The target was a bacterial acyl dehydratase.

Target sequence: MSGGENVRVYGSVAVGDRIELQKGLLTEAHLMRWSAAMENWHKIHYDHPFTVEHERLPGLLISGSLKQQFIVQLLRGWAGKSGWLVSASFQFRAMNVVGEELTAWAEVTELRREADYGLVTLDLGIRNNSDKESTPGRGVVALPYSAGQPVSRPFPSR

Starting binder sequence: MLKVKYFPDQDDELDPDLTYTLYPNPDDGTFILRITDSEGKVIKEYLIDYRYVQAIFDSLDDDN

A model of the two together, with the target as the first chain:
Amino acid sequence: MSGGENVRVYGSVAVGDRIELQKGLLTEAHLMRWSAAMENWHKIHYDHPFTVEHERLPGLLISGSLKQQFIVQLLRGWAGKSGWLVSASFQFRAMNVVGEELTAWAEVTELRREADYGLVTLDLGIRNNSDKESTPGRGVVALPYSAGQPVSRPFPSR
Amino acid sequence: MLKVKYFPDQDDELDPDLTYTLYPNPDDGTFILRITDSEGKVIKEYLIDYRYVQAIFDSLDDDN
Repeated sequence: MSGGENVRVYGSVAVGDRIELQKGLLTEAHLMRWSAAMENWHKIHYDHPFTVEHERLPGLLISGSLKQQFIVQLLRGWAGKSGWLVSASFQFRAMNVVGEELTAWAEVTELRREADYGLVTLDLGIRNNSDKESTPGRGVVALPYSAGQPVSRPFPSR
Repeated sequence: MLKVKYFPDQDDELDPDLTYTLYPNPDDGTFILRITDSEGKVIKEYLIDYRYVQAIFDSLDDDN
């Protein structure tokens, strides 16, 4: 992440711009810590024999809430302190398991000027190390027109 | 008032036809998580304490 003076402004963004966030290898210990902190005790996230032998799944599943946070970190990090993540929508279309390396990605698809900020619409998802998409979706980010004019919030609740 | 941590229904994340939508709650540091079915009907909503969730997420990269 760049230093604190670097502000992404609406005018610097073009349709087709792509962004990515690669996370290192997630381990069983990472999954256990996440499950405990979120109080998500579904055995498919930490009990390998149950997951593979009983549920017939390919391995311990990386929870949807953790994958959600990859997407949120990607978009909030891109928006920066002066921007705002307006929304992100997605589906869990395929499973990801321990041992996969995950990349959250997004690509700008639409740009629209508002009175006080610009809106950026992005396609997004999560791909593994075999380039398989698991979590397709769409996000909206508000960016300031200038570095001195952070996006004013709050946005209206829904 | 007790803020709700992120606790999705475990069976929901296995249903590929559900849509998860996150957006900020302008009153505080929380996100609303809305889960809708393929027809757009709201199945569930959660109020997520995003600061807590982000702190845990950040800790996964720490070498403690």

All structures and effects described here were computed, by predicting each complex and assessing its interface, and none was measured.

## Mutant 1

Y6→L/L22→V/F57→V had a neutral predicted effect on the starting binder, which remained the template for further substitutions. F57 had lain against target K23, W34, L66, Q69, F70 and Q73, whereas the smaller valine reached only W34 and Q69. L6 lacked tyrosine's hydrogen bond to target Q68, and V22 lost target F90 but kept its backbone bond to A88. New packing of binder F7 against target W34 and Q69 may have compensated.

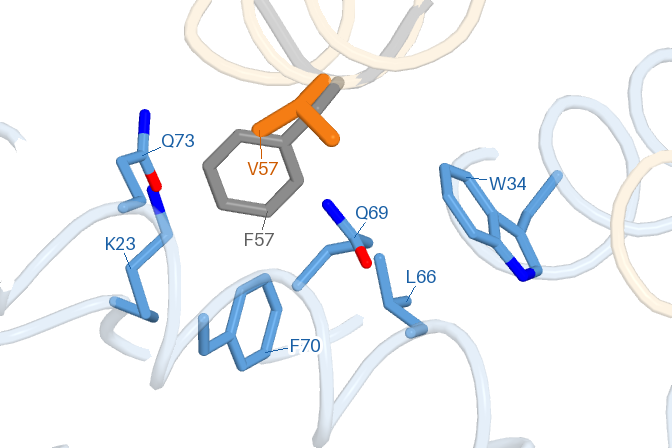
F57→V, with the old side chain in gray, the new one in orange, and target K23, W34, L66, Q69, F70 and Q73 in blue. Dashes in these pictures mark polar contacts in a single prediction; only those that persist from model to model count as bonds in the text.

## Mutant 2

For Q10→D/Y23→F/Y50→Q the predicted effect was positive, and this mutant became the template. In the binder's first helix, D10 kept the hydrogen bond to target N40 and added one to H45, plausibly because a carboxylate suits these neighboring donors. In the second helix, Q50 exchanged tyrosine's packing on target V72 and R76 for a hydrogen bond to Q69, while binder F31 picked up R76. F23 rested on target S87 as tyrosine had. No single substitution could be credited with the gain.

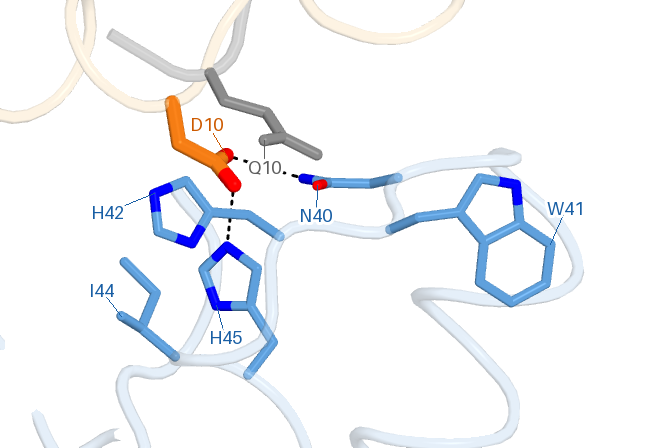
Q10→D beside target N40, H42, I44 and H45.

## Mutant 3

The predicted effect of Y20→V/F31→Y/L60→Y was negative. On the binder's second strand, Y31 hydrogen-bonded to the backbone of target L85 in place of packing on V72 and R76. In the second helix, Y60 extended to target W34 and L66, and its backbone bond moved from H30 to R33. V20 preserved the contacts of Y20. The larger side chains may have disturbed the fit, since binder Q50 also lost its bond to target Q69.

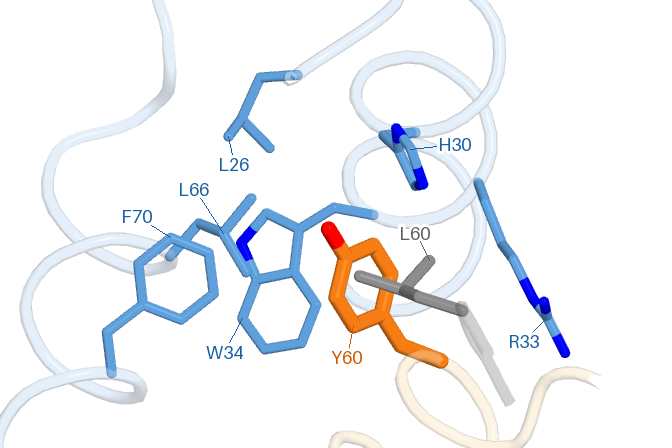
L60→Y among target H30, R33, W34 and L66.

## Mutant 4

L14→F/N25→D/L60→H produced a strongly negative predicted effect. Binder position 14 switched from target M95 to F92, and the loop residue D25 only grazed target R153. H60 still lay against target H30 and R33, bonding to R33 instead of H30. Elsewhere, binder P26 lost its packing on target W84, as did binder Y52 on target A37. These modest rearrangements did not readily explain so large a decline.

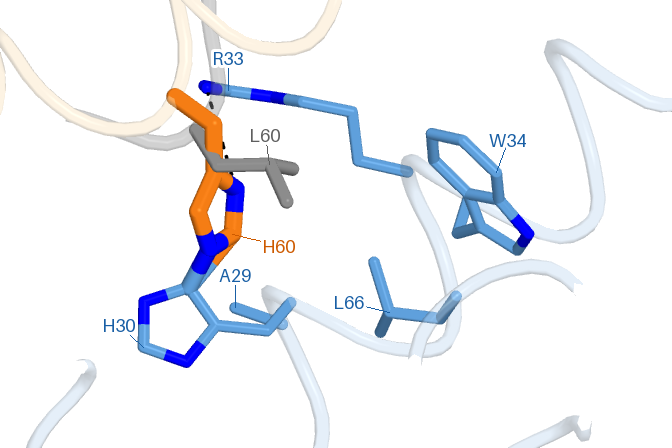
L60→H near target A29, H30, R33 and W34.

## Mutant 5

With L22→D/Q50→R/F57→Q, the prediction was neutral, and the template was retained. D22 gave up target F90 but hydrogen-bonded to Q68, and Q57 replaced broad aromatic packing with bonds to target Q69 and Q73. R50 maintained the bond to target Q69, although its charge came close to the like charge of R76. Glutamines both donate and accept hydrogen bonds, which may have let this part of the target accommodate polar partners.

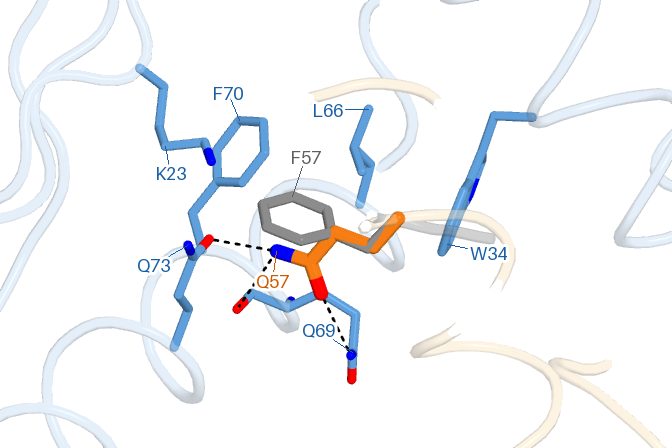
F57→Q facing target W34, Q69, F70 and Q73.

## Mutant 6

A large negative effect was predicted for T19→V/Q50→H/Q54→M. Each substitution replaced hydrogen bonding with packing alone. On the first strand, V19 touched target Q91 but lacked threonine's hydroxyl. In the second helix, H50 no longer bonded to target Q69, and M54 lay on target W34, Q69 and Q73 without the former bonds to Q69 and Q73. Covering these amides without satisfying them was a plausible cost, as was the loss of binder Y52's bond to the backbone of target A37.

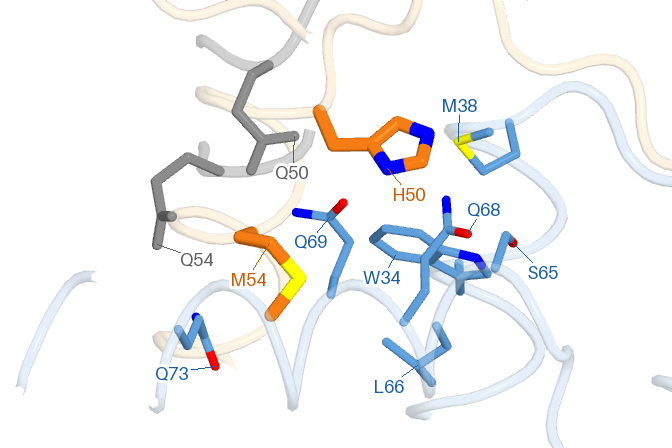
Q50→H/Q54→M with target W34, Q68, Q69 and Q73.

## Mutant 7

Y6→L/E13→M/L60→K was strongly negative in the prediction. In the first helix, E13 had hydrogen-bonded to the backbone of target G64 and packed on F92, whereas methionine found no lasting contact. K60 lost target H30 and kept only R33, an unpromising neighbor for a positive charge. L6 packed on target M38, as it had in the neutral mutant 1, so suspicion fell mainly on the other two substitutions.

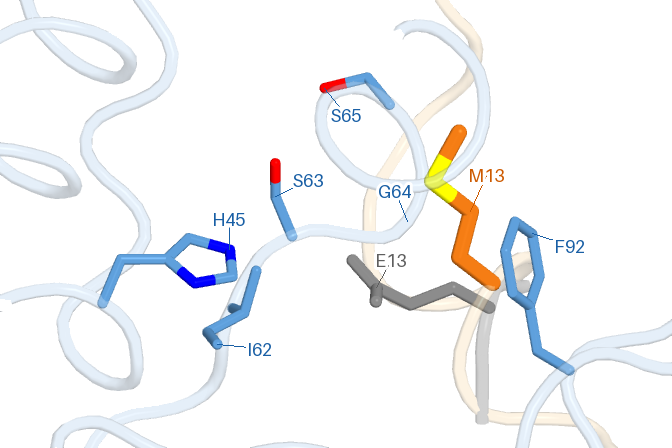
E13→M near target H45, G64, S65 and F92.

## Mutant 8

For D10→E/L18→W/Q50→H, the computed effect was negative and large. E10, one methylene longer than aspartate, lost the bonds to target N40 and H45 and made no stable contact in their place. H50 packed on target V72 instead of bonding to Q69. The bulky loop residue W18, like leucine before it, merely brushed target F90 and Q91. Losing polar anchors in both binder helices probably contributed to the decline.

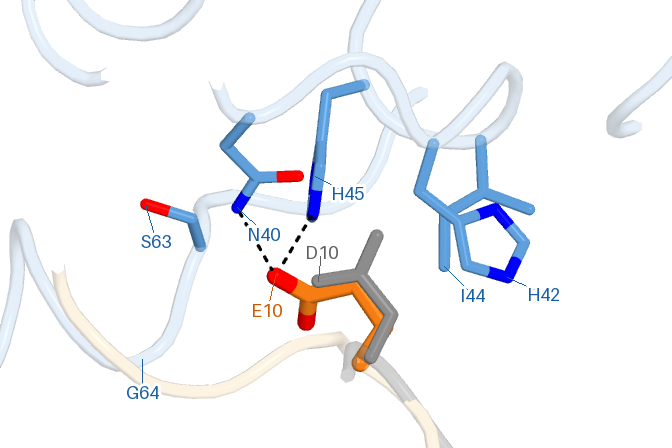
D10→E beside target N40, H42, I44 and H45.

## Mutant 9

F7→E/I56→A/D63→L had a positive predicted effect, and all three substitutions entered the template. Near the end of the second helix, D63 had touched only target H30, while leucine spread across A29, H30 and R33. Histidine rings and arginine stems offer surfaces for nonpolar packing, which may explain this fit. A56 retained target W34 but gave up A37 and M38. E7 lost phenylalanine's contact with target S65, which binder P8 took over. The individual contributions could not be separated.

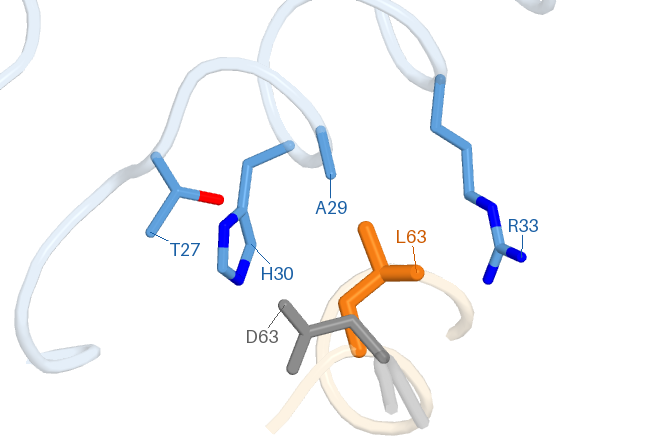
D63→L alongside target T27, A29, H30 and R33.

## Mutant 10

The substitutions P24→V/D27→N/L60→F gave a negative predicted effect. V24, which unlike proline has an amide hydrogen, formed a backbone bond with target V86. F60 left target R33 and reached L26, W34, L66 and F70. Against these gains, the uncharged N27 lost the salt bridge to target R153, and binder L22 stopped packing on target Q68 and F90. The added contacts apparently did not make up for those surrendered.

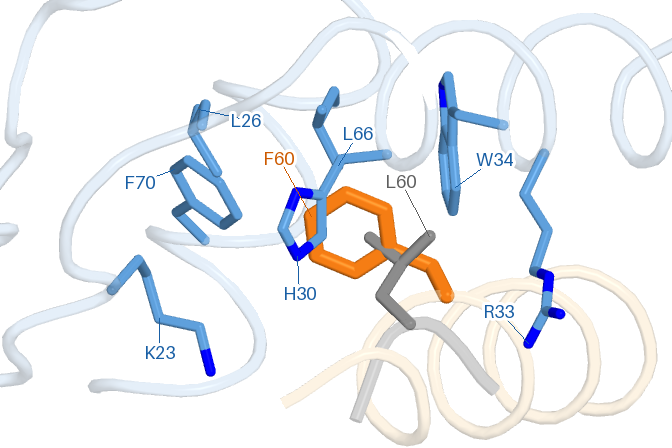
L60→F among target L26, H30, R33, W34, L66 and F70.

## Mutant 11

A negative effect was computed for P8→E/Y20→F/L60→I. The loop residue E8 bonded to the backbone of target S65 but lost proline's packing on M38, and I60 shifted from target H30 toward W34 and L66. F20 reproduced tyrosine's contacts. Binder E13 lost its own bond to target S65, and binder D10 its bond to target N40, suggesting that the new carboxylate may have competed with the first helix.

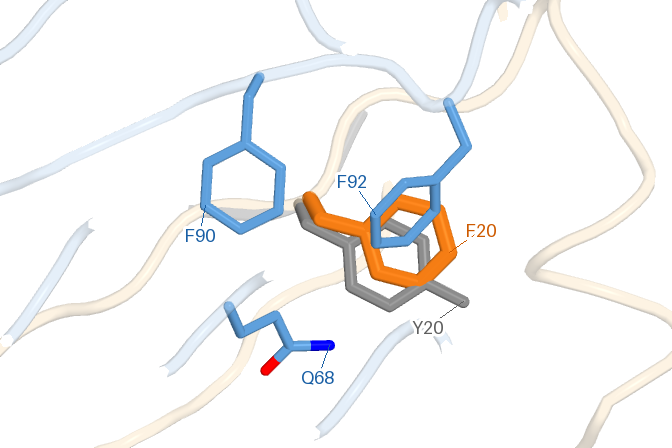
Y20→F next to target Q68, F90 and F92.

## Mutant 12

Y6→S/Q50→L/F57→Q came out negative in the prediction. The short S6 kept target M38 but not the hydrogen bond to Q68, and L50 packed on target R76 in place of bonding to Q69. Q57 bonded to target Q73 but lost K23, L66 and F70. Because F57→Q and a replacement of Y6 had each appeared in neutral mutants, the missing bond at position 50 was a reasonable suspect, although the templates differed.

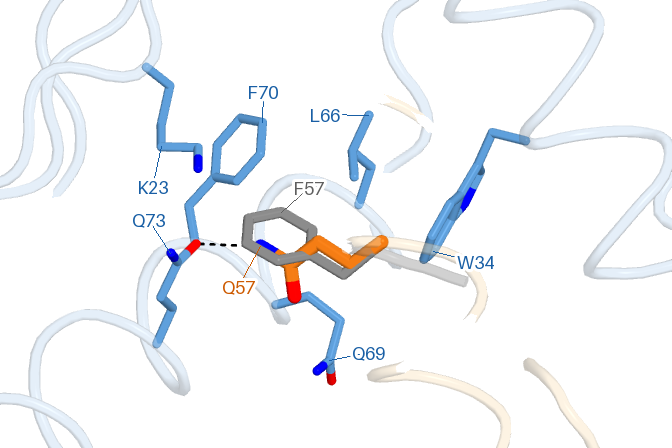
F57→Q with target K23, W34, L66, Q69, F70 and Q73.

## Mutant 13

The predicted effect of L14→V/L18→F/L33→F was strongly negative. V14 lay against target R93 and A94 rather than M95. F18 remained at the margin of target F90 and Q91, while F33, on the second strand, packed more fully on target Q68. Hydrogen bonds from binder Y6 to target Q68 and from binder D10 to target N40 disappeared, and new backbone bonds formed at target Q91 and F92. Together these changes suggested that the binder had settled into a less favorable position.

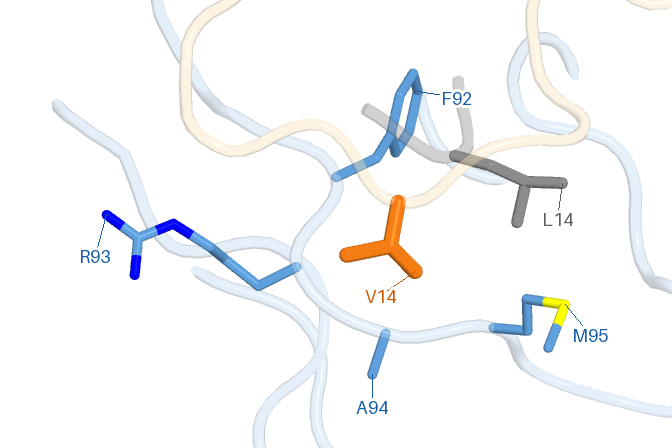
L14→V near target F92, R93, A94 and M95, with the old binder superimposed on the new pose.

## Mutant 14

D10→E/Y20→F/P26→E was neutral in its predicted effect and was not carried forward. In contrast to mutant 8, E10 preserved the bonds to target N40 and H45 and the packing on H42 and I44, so the longer acid could evidently fit in some settings. F20 again matched tyrosine against target F90 and F92, implying little need for the hydroxyl. E26 lost proline's contact with target W84 without an evident net penalty.

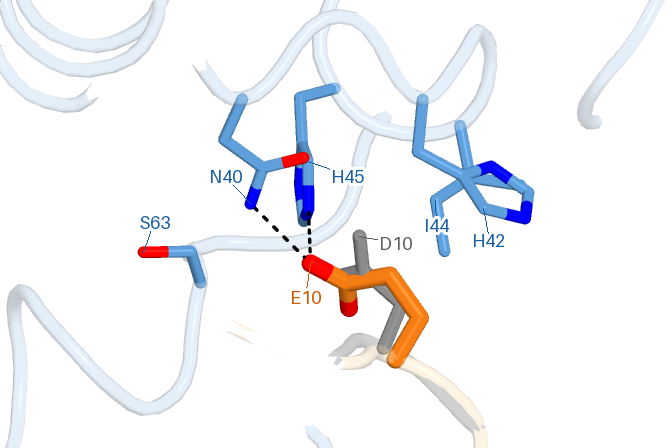
D10→E with target N40, H42, I44, H45 and S63.

## Mutant 15

For L14→K/D15→M/L22→K, the prediction was negative. K14 left target M95 and only skimmed E55, while M15 lost aspartate's faint contact with target F92. K22 kept the backbone bond to target A88 and traded F90 packing for a bond to Q68, much as aspartate had in the neutral mutant 5. The cost may therefore have arisen in the first helix, where binder D10 lost target I44 and binder E13 lost its bond to the backbone of target S65.

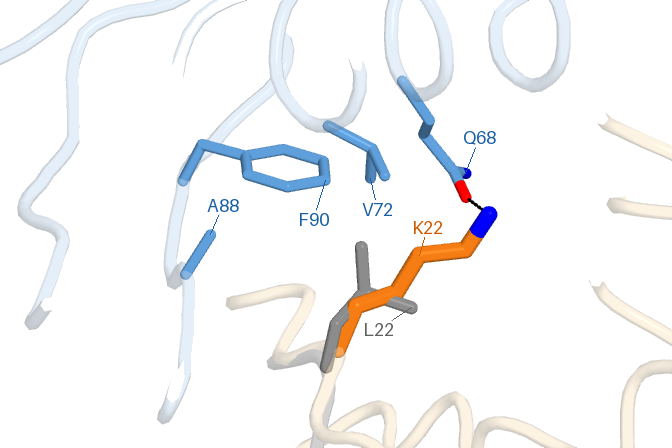
L22→K amid target Q68, V72, A88 and F90.

## Mutant 16

Y20→R/F57→T/L60→F had a negative predicted effect. R20 kept the backbone bond to target F90 and the packing on F90 and F92. T57 bonded to target Q69 but withdrew from K23, W34, L66 and F70. F60 covered much of that vacated surface, again at the expense of target R33. Binder Y6 and D10 also lost their respective bonds to target Q68 and N40, so the penalty may have been spread across the interface.

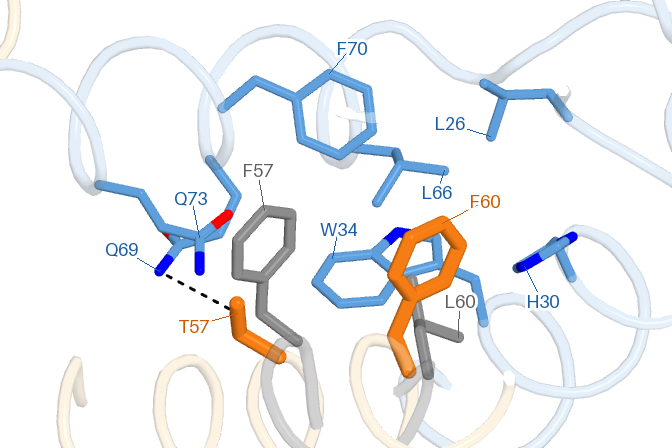
F57→T/L60→F against target H30, W34, L66, Q69, F70 and Q73.

## What the target favored

The best design was mutant 9, which carried F7→E/Q10→D/Y23→F/Y50→Q/I56→A/D63→L. Its predicted improvement over the start was large, and its interface was modelled with confidence.

Final binder sequence: MLKVKYEPDDDDELDPDLTYTLFPNPDDGTFILRITDSEGKVIKEYLIDQRYVQAAFDSLDDLN

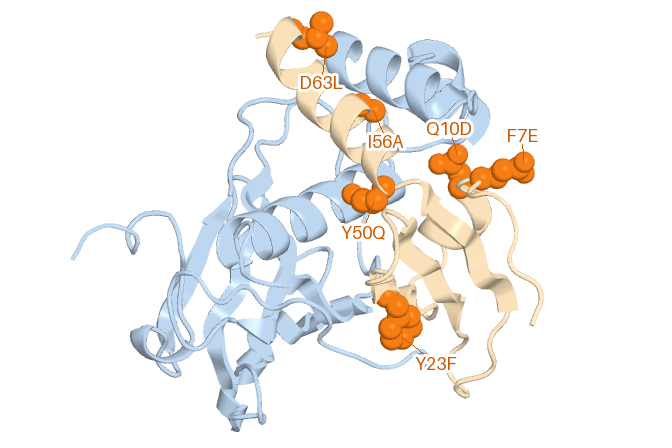
The final complex, with the target in pale blue, the binder in pale orange and side chains that differ from the start as orange spheres.

The predictions favored a binder strand paired with target F90 and A88 through the backbone of positions 20 and 22, a pairing that survived every side chain tried there. In the first helix, they favored an acid at 10 for target N40 and H45, glutamate at 13 for the backbone of target G64 and S65, and leucine at 14 against target M95. Binder D17 and D27 supplied salt bridges to target R93 and R153.

In the second helix, the predictions favored hydrogen-bonding side chains at 50 and 54 for target Q69 and Q73, and leucines at 60 and 63 against target H30 and R33. Binder F57 packed broadly but was replaceable in some combinations, and alanine sufficed at 56.

The predictions argued against trading hydrogen bonds for packing alone, and against histidine at 50 or aromatic bulk at 18. Every mutant that replaced binder L14 or L60 also fared worse, even when the new residue touched more of the target. Since substitutions always came in groups, these preferences remained inferences.